Client: The target is acylphosphatase, with this sequence: MSDGAGHDAAVRVHVTVSGMVQGVGYRYFTVTEARKLGLAGWVRNLMNGDVELEAQGARSDVAMLISRLKLGPAWSDVHRVAVDETPLRGDDNGFRVRGY

The starting nanobody is: QVQLVESGGGLVQPGGSLRLSCAASGFTLRDFGMNWVRQPPGKGLEWVSGISGRSGRIVYADSVEGRFTIIRDNDKKMVYLQMTSLKTEDTAVYYCAKDPPEDDSDSESPFDHEGQGTQVTVSS

Predicted starting complex, target first:
Amino acid sequence: MSDGAGHDAAVRVHVTVSGMVQGVGYRYFTVTEARKLGLAGWVRNLMNGDVELEAQGARSDVAMLISRLKLGPAWSDVHRVAVDETPLRGDDNGFRVRGY
Amino acid sequence: QVQLVESGGGLVQPGGSLRLSCAASGFTLRDFGMNWVRQPPGKGLEWVSGISGRSGRIVYADSVEGRFTIIRDNDKKMVYLQMTSLKTEDTAVYYCAKDPPEDDSDSESPFDHEGQGTQVTVSS
């Protein structure tokens, strides 16, 4: 099958990143890396100090984003990256810092 | 069961070239993204380059873009890092690392690598 089902199938993940990850450019880093990988979704800071994101796109590109998140930008100290698969969504506009 | 064995490091002069190899076993190489990371003396891990799994998207750290090339050979189960225009700041132990499965919902540990790495020393 070359229609992209199992091979290029999209996945959506919800990710929580813990550690020294706020105030170090982590959200900008995440947007930059996700856009390089052609992923849709969003990233935001949580009140408990974590960074939360959802990313959607080709399964292998999402996996690469996760690897990049585990290492993080130079100023960060990533302790944990928790990943859960979630249902696909059609309402993202690119990859952005989540507003409000 | 996953095994990654790095080789090809050595001592080179600035401006020189090396090709690093990563022999992969215990998984289907085509299905997983592969990365090179490095650890300079007395410093933490620094990500260098990656090639995503089935989509095959290639990315580089800014510090190596234009000088290093990541290559994957699925038939030989090898990943390479072709390095040119080497600088003293490229001195490090280099590791290859496999991306996690795309549908893995478990909590992830900090970044992992499996092999012993291969030493690259750029010195006159």

Consultant: All structures and outcomes here are computational predictions, assessed where the two proteins meet, rather than measurements.

Client: The first candidate is S107D. Binder Ser107 has no consistent target contact. What happens?

Consultant: The modelled interface deteriorates sharply, and the binder cannot be placed reliably. An extra charge in an already acidic loop may be unwelcome, but no contact explains it. The starting design remains the parent sequence.

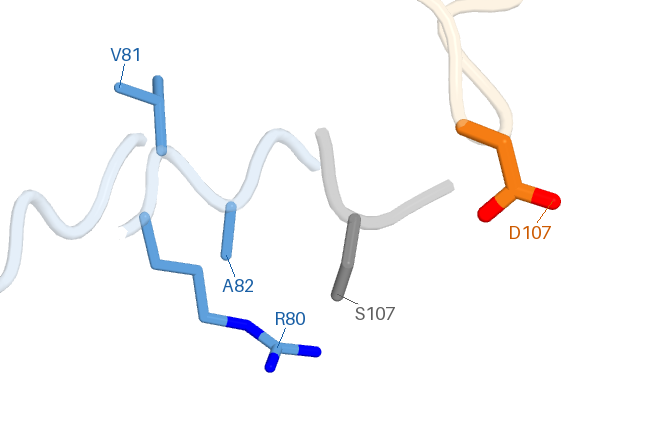
S107D overlaid on the parent's pose near target Arg80, Val81 and Ala82, with the old side chain gray, the new orange and target residues blue. The close-ups each come from a single predicted structure, whose polar contacts are dashed; the text follows the consensus of the predictions, so the two can differ.

Client: What about E102P? Binder Glu102 rests against target Arg59 and Ala63.

Consultant: This is predicted to improve binding greatly, and it becomes the parent sequence. Pro102 keeps both contacts, and binder Ser109 gains a backbone hydrogen bond to target Lys70. Proline's compact nonpolar ring probably suits this patch and may steady the loop.

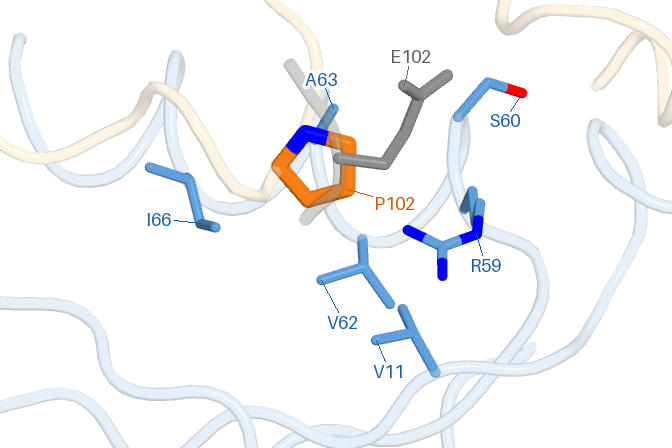
E102P among target Val11, Arg59, Val62 and Ala63.

Client: And D31F, where binder Asp31 grazes target His7 and Ser60?

Consultant: It scores far below the parent sequence, with no dependable binding orientation. A large aromatic ring may fit poorly at this polar edge.

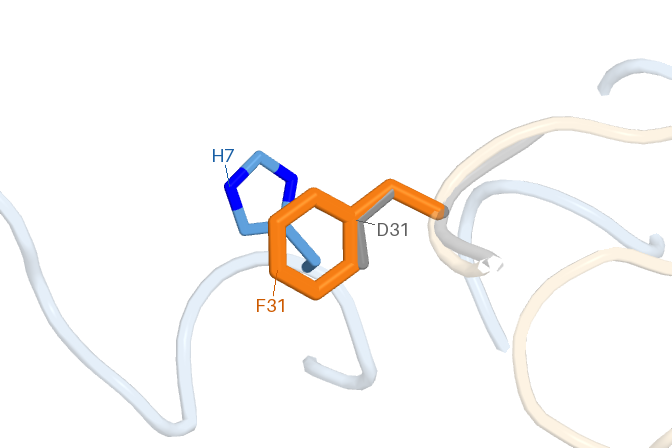
D31F overlaid on the parent's pose beside target His7.

Client: Next is S107N with P110A. Binder Ser107 and Pro110 make backbone hydrogen bonds to target Lys70 and Ser67, respectively, and the proline lies against target Ser67, Lys70 and Leu71.

Consultant: The modelled interface holds about level, so neither edit is kept. Asn107 meets target Ile66 and Val83 and hydrogen-bonds to Lys70, which Ala110 only brushes. Binder Asp62 gains a salt bridge to target Lys36, while some packing elsewhere disappears. Gains and losses may cancel.

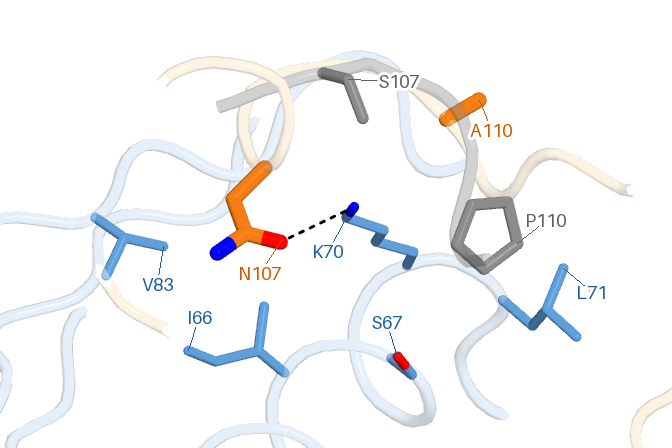
S107N and P110A with target Ile66, Ser67, Lys70, Leu71 and Val83.

Client: How about S52D with R57L? Binder Ser52 hydrogen-bonds to target Asp61 and touches Met64. Binder Arg57 forms a salt bridge with that aspartate and a hydrogen bond to target Leu37's backbone.

Consultant: The pair is predicted to impair binding severely, and no trustworthy arrangement emerges. Placing an acid beside target Asp61 while removing its positive partner is a plausible cause, though the edits cannot be judged separately.

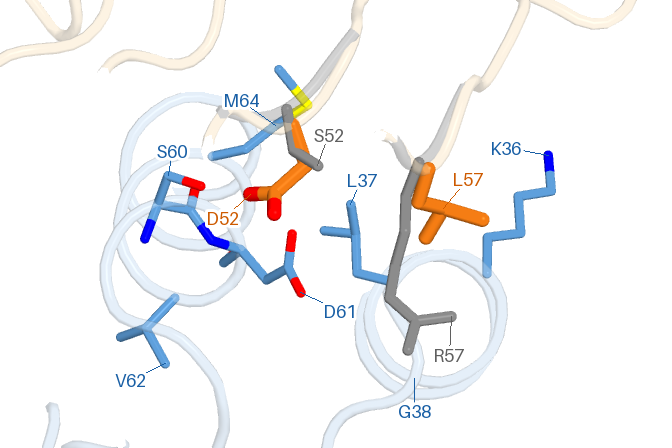
S52D and R57L overlaid on the parent's pose near target Leu37, Asp61 and Met64.

Client: And V59D with F111Q? Binder Val59 leans on target Lys36, and binder Phe111 on target Ser67 and Leu71.

Consultant: This candidate scores far below the parent sequence, and its placement is uncertain. Both edits make hydrophobic side chains polar, so lost packing at either site could be responsible.

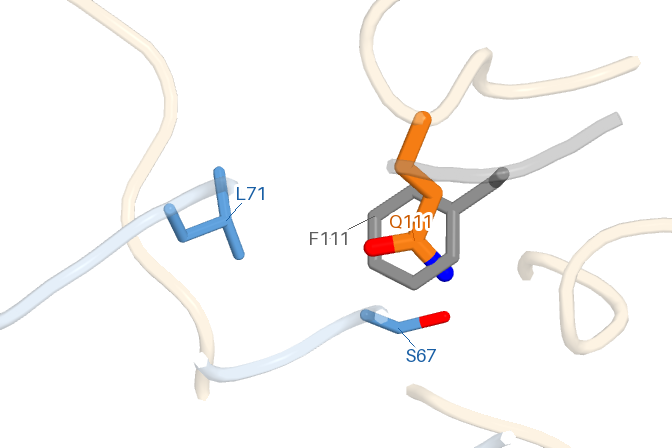
F111Q overlaid on the parent's pose beside target Ser67 and Leu71.

Client: What of G33Y with P101I? Binder Gly33 skims target Ser60 and Met64, and binder Pro101 skims target Ala63.

Consultant: Together they are predicted to destabilize the complex greatly, leaving no reliable contacts to inspect. Tyrosine may crowd the target helix, or losing proline may reshape the loop.

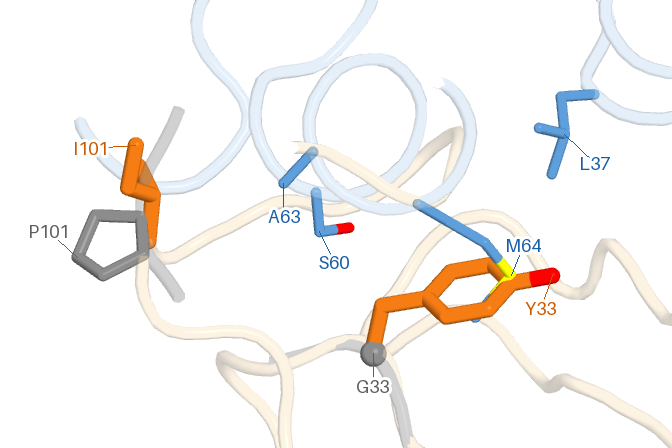
G33Y and P101I overlaid on the parent's pose near target Ser60, Ala63 and Met64.

Client: Next come D99Y and P110V. Binder Asp99 hydrogen-bonds to target Ser67 and contacts Ala63 and Met64. Binder Pro110 sits against target Ser67, Lys70 and Leu71.

Consultant: The modelled interface deteriorates badly. Tyr99 touches target Met64 and Ser67, and Val110 only Leu71. Both positions lose their hydrogen bonds to Ser67, and binder Phe111 loses contact with it too. Disruption around that serine probably matters, though neither edit is isolated.

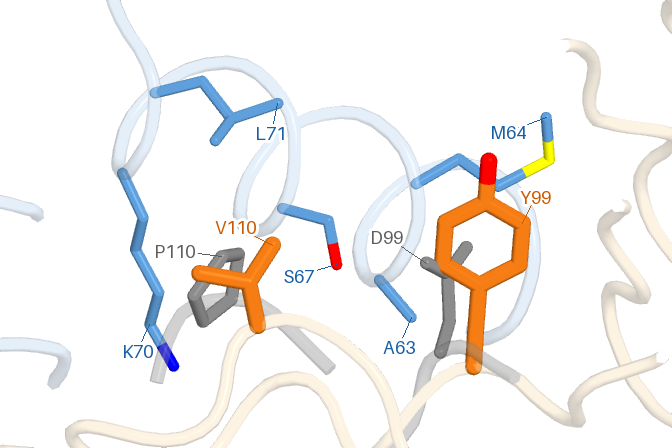
D99Y and P110V with target Ala63, Met64, Ser67, Lys70 and Leu71.

Client: What does P102Q do? Binder Pro102 lies against target Arg59 and Ala63.

Consultant: It is predicted to impair binding greatly. Gln102 retains target Ala63 and hydrogen-bonds to Glu85, but leaves Arg59. New backbone hydrogen bonds elsewhere do not compensate. As with glutamate, a long polar side chain seems less suitable here than proline.

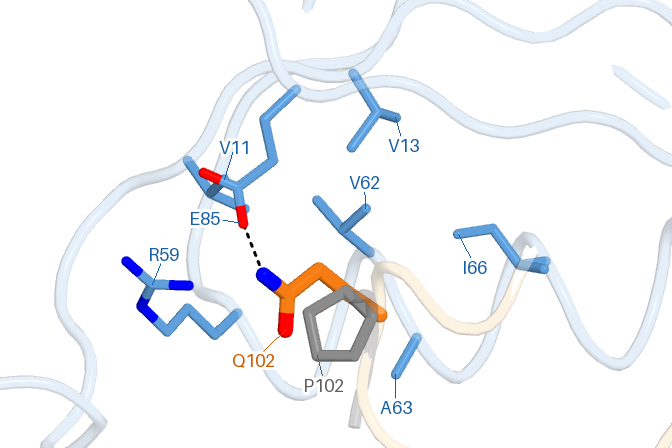
P102Q among target Val11, Arg59, Ala63 and Glu85.

Client: And D31T with S52V? Binder Asp31 lightly contacts target His7 and Ser60, while binder Ser52 bonds to target Asp61 and touches Met64.

Consultant: The candidate scores far below the parent sequence and has no convincing docked position. Valine lacks the hydroxyl that can bond to Asp61, a likely cost, although D31T may contribute.

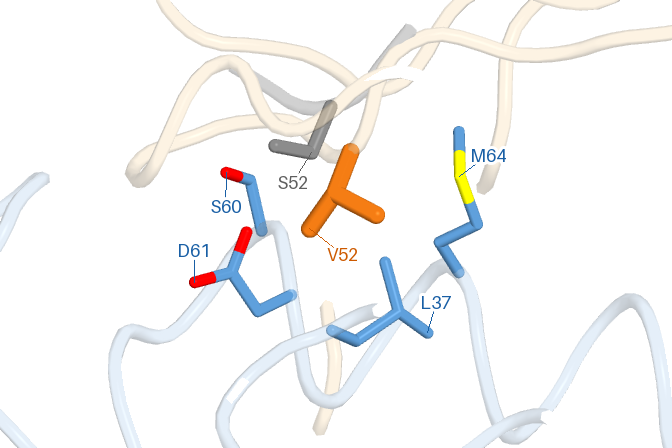
S52V overlaid on the parent's pose near target Ser60, Asp61 and Met64.

Client: How about D31E with P100G? Binder Asp31 has those same light contacts, and binder Pro100 grazes target Ala63 and Ser67.

Consultant: The modelled interface improves, making this the parent sequence. Glu31 just reaches target Ser60, and Gly100 keeps proline's faint contacts. Elsewhere, target Lys36 gains a backbone hydrogen bond from binder Tyr60 and a salt bridge with binder Asp62, while some other contacts lapse. Glycine may let the binder settle differently, but the credit belongs to the pair.

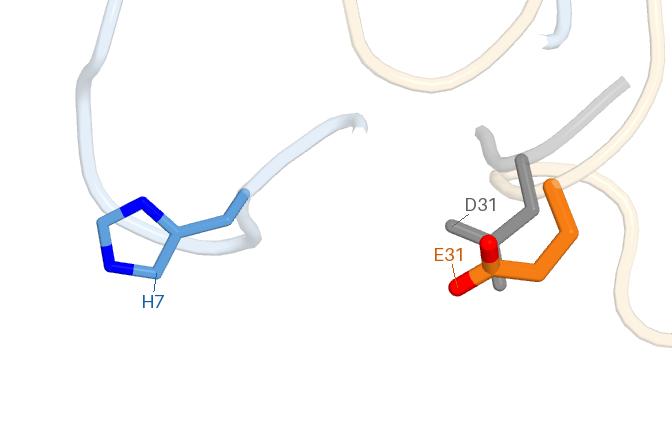
D31E beside target His7.

Client: What about S55T? Binder Ser55 hydrogen-bonds to target Asp61 and, through its backbone, to target Asp8.

Consultant: Predicted binding is essentially unchanged, and the parent sequence stays. Thr55 rests against Asp61 and still bonds to it, though the Asp8 bond goes. Keeping a hydroxyl appears sufficient.

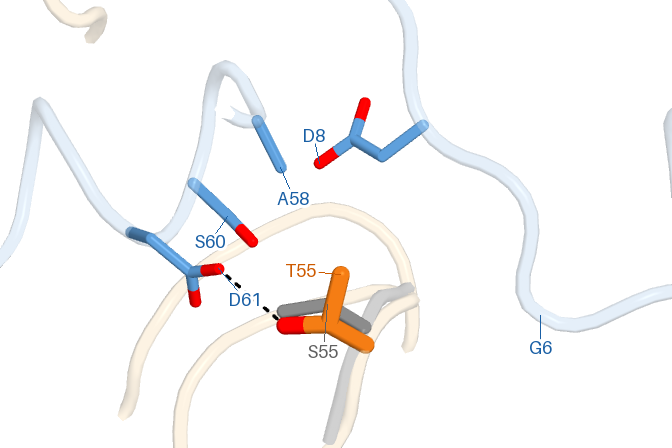
S55T with target Asp8, Ser60 and Asp61.

Client: And S55G, replacing that same partner of target Asp8 and Asp61?

Consultant: That is predicted to destabilize the complex. Gly55 makes neither hydrogen bond and merely brushes Asp8. Since threonine also loses the Asp8 bond without penalty, the hydroxyl's bond to Asp61 is probably the important one.

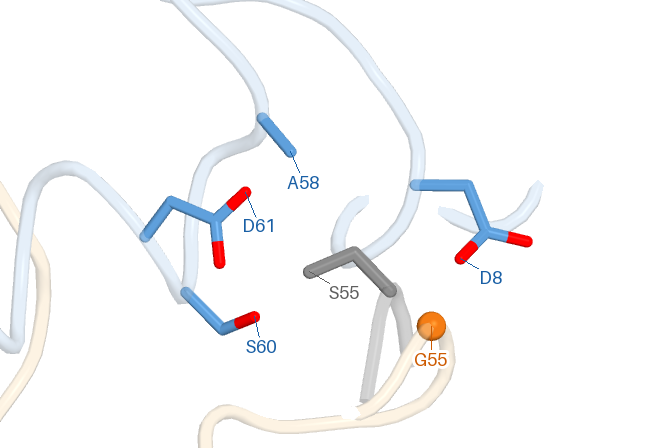
S55G with target Asp8, Ala58, Ser60 and Asp61.

Client: Next is G100I. Binder Gly100 makes only glancing contact with target Ala63 and Ser67.

Consultant: It scores below the parent sequence. Ile100 scarcely reaches target Ala63 and Lys70. Despite gains elsewhere, binder Pro102 loses its contact with target Val11, and binder Asp104 its backbone hydrogen bond to target Lys70. The branched side chain may shift the loop while adding little packing itself.

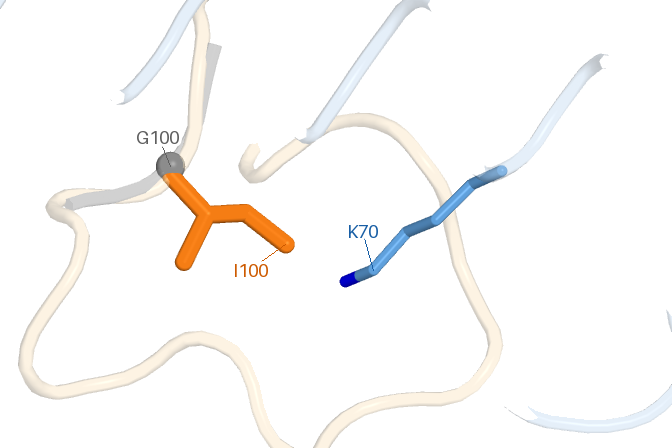
G100I near target Lys70.

Client: What of D104E? Binder Asp104 holds target Lys70 through a salt bridge and a backbone hydrogen bond.

Consultant: It scores about level with the parent sequence and is not retained. Glu104 keeps the backbone bond but loses the bridge. A new hydrogen bond from binder Asp106 to target Val81's backbone may compensate.

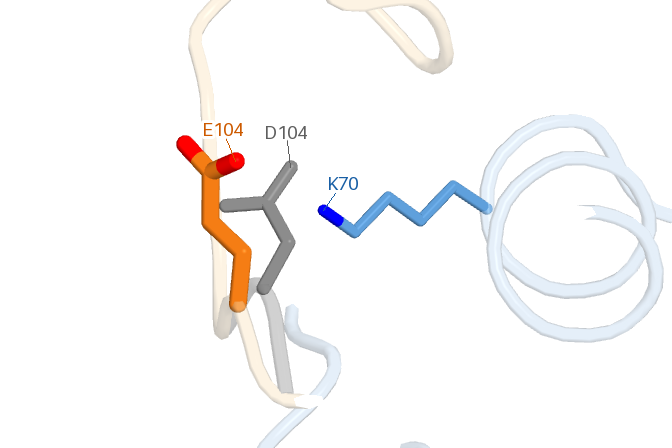
D104E beside target Lys70.

Client: And G100M with P102V? Binder Gly100 skims target Ala63 and Ser67, while binder Pro102 nestles among target Val11, Arg59, Val62 and Ala63.

Consultant: Here the modelled interface deteriorates. Met100 remains peripheral, Val102 keeps all those partners except Val11, and binder Asp104 loses both links to target Lys70. Either edit could be altering the loop's shape.

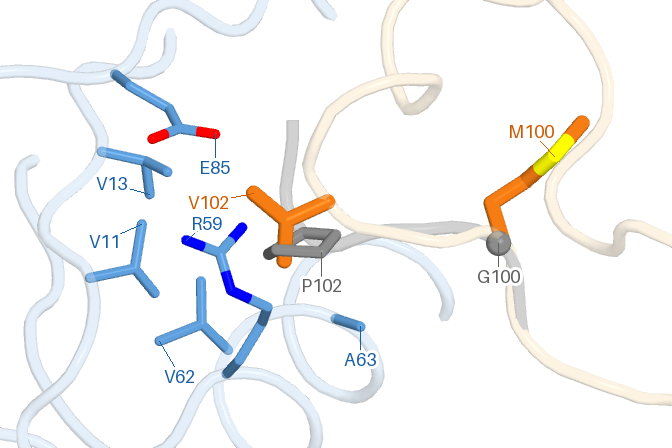
G100M and P102V with target Val11, Arg59, Val62 and Ala63.

Client: How does S105D fare? Binder Ser105 hydrogen-bonds to the backbone of target Val83.

Consultant: The predicted stability of the complex hardly moves, so the parent sequence stands. Asp105 preserves that bond and touches target Ala82, while binder Asp106 and Ser107 add hydrogen bonds to target Lys70 and Val81, respectively. The contacts do not explain why no benefit follows.

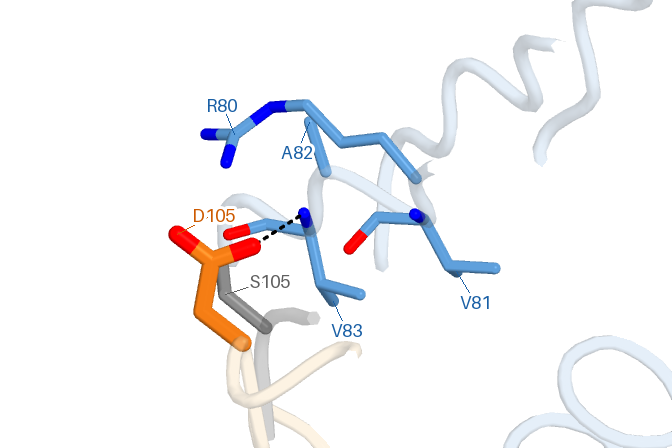
S105D along target Arg80, Val81, Ala82 and Val83.

Client: Which candidate ranks best overall?

Consultant: The one carrying D31E, P100G and E102P, which scores far above the start: QVQLVESGGGLVQPGGSLRLSCAASGFTLREFGMNWVRQPPGKGLEWVSGISGRSGRIVYADSVEGRFTIIRDNDKKMVYLQMTSLKTEDTAVYYCAKDGPPDDSDSESPFDHEGQGTQVTVSS

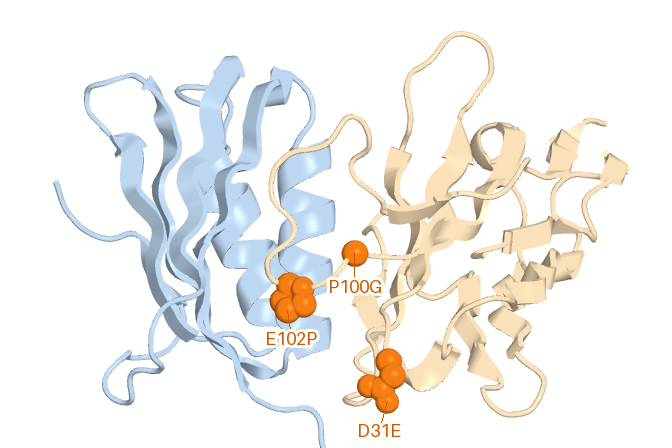
The final complex, with the target pale blue, the binder pale orange and side chains differing from the start as orange spheres.

Client: So what does this target want from a binder?

Consultant: The predictions favor proline at binder position 102, against target Val11, Arg59, Val62 and Ala63. This is the clearest single gain, with glutamate and glutamine far behind.

Around target Asp61, they favor hydrogen-bond donors and positive charge: binder Ser52, Arg57, and serine or threonine at 55. Along target Ser67 to Leu71, they favor binder Asp99 for hydrogen bonding and Pro110 and Phe111 for packing, although Ala110 is tolerated alongside Asn107. In these two groups, only position 55 is edited alone.

Binder Glu31 and Gly100 are favored as a pair, accompanied by contacts from binder Val59, Tyr60 and Asp62 to target Lys36. Binder positions 104 and 105, facing target Lys70 and Val83, have some latitude: either acid at 104, and serine or aspartate at 105.

The predictions argue against removing the binder's hydroxyls near target Asp61, disturbing the hydrogen bonds to target Ser67, or giving the binder phenylalanine at 31, isoleucine at 100 or aspartate at 107.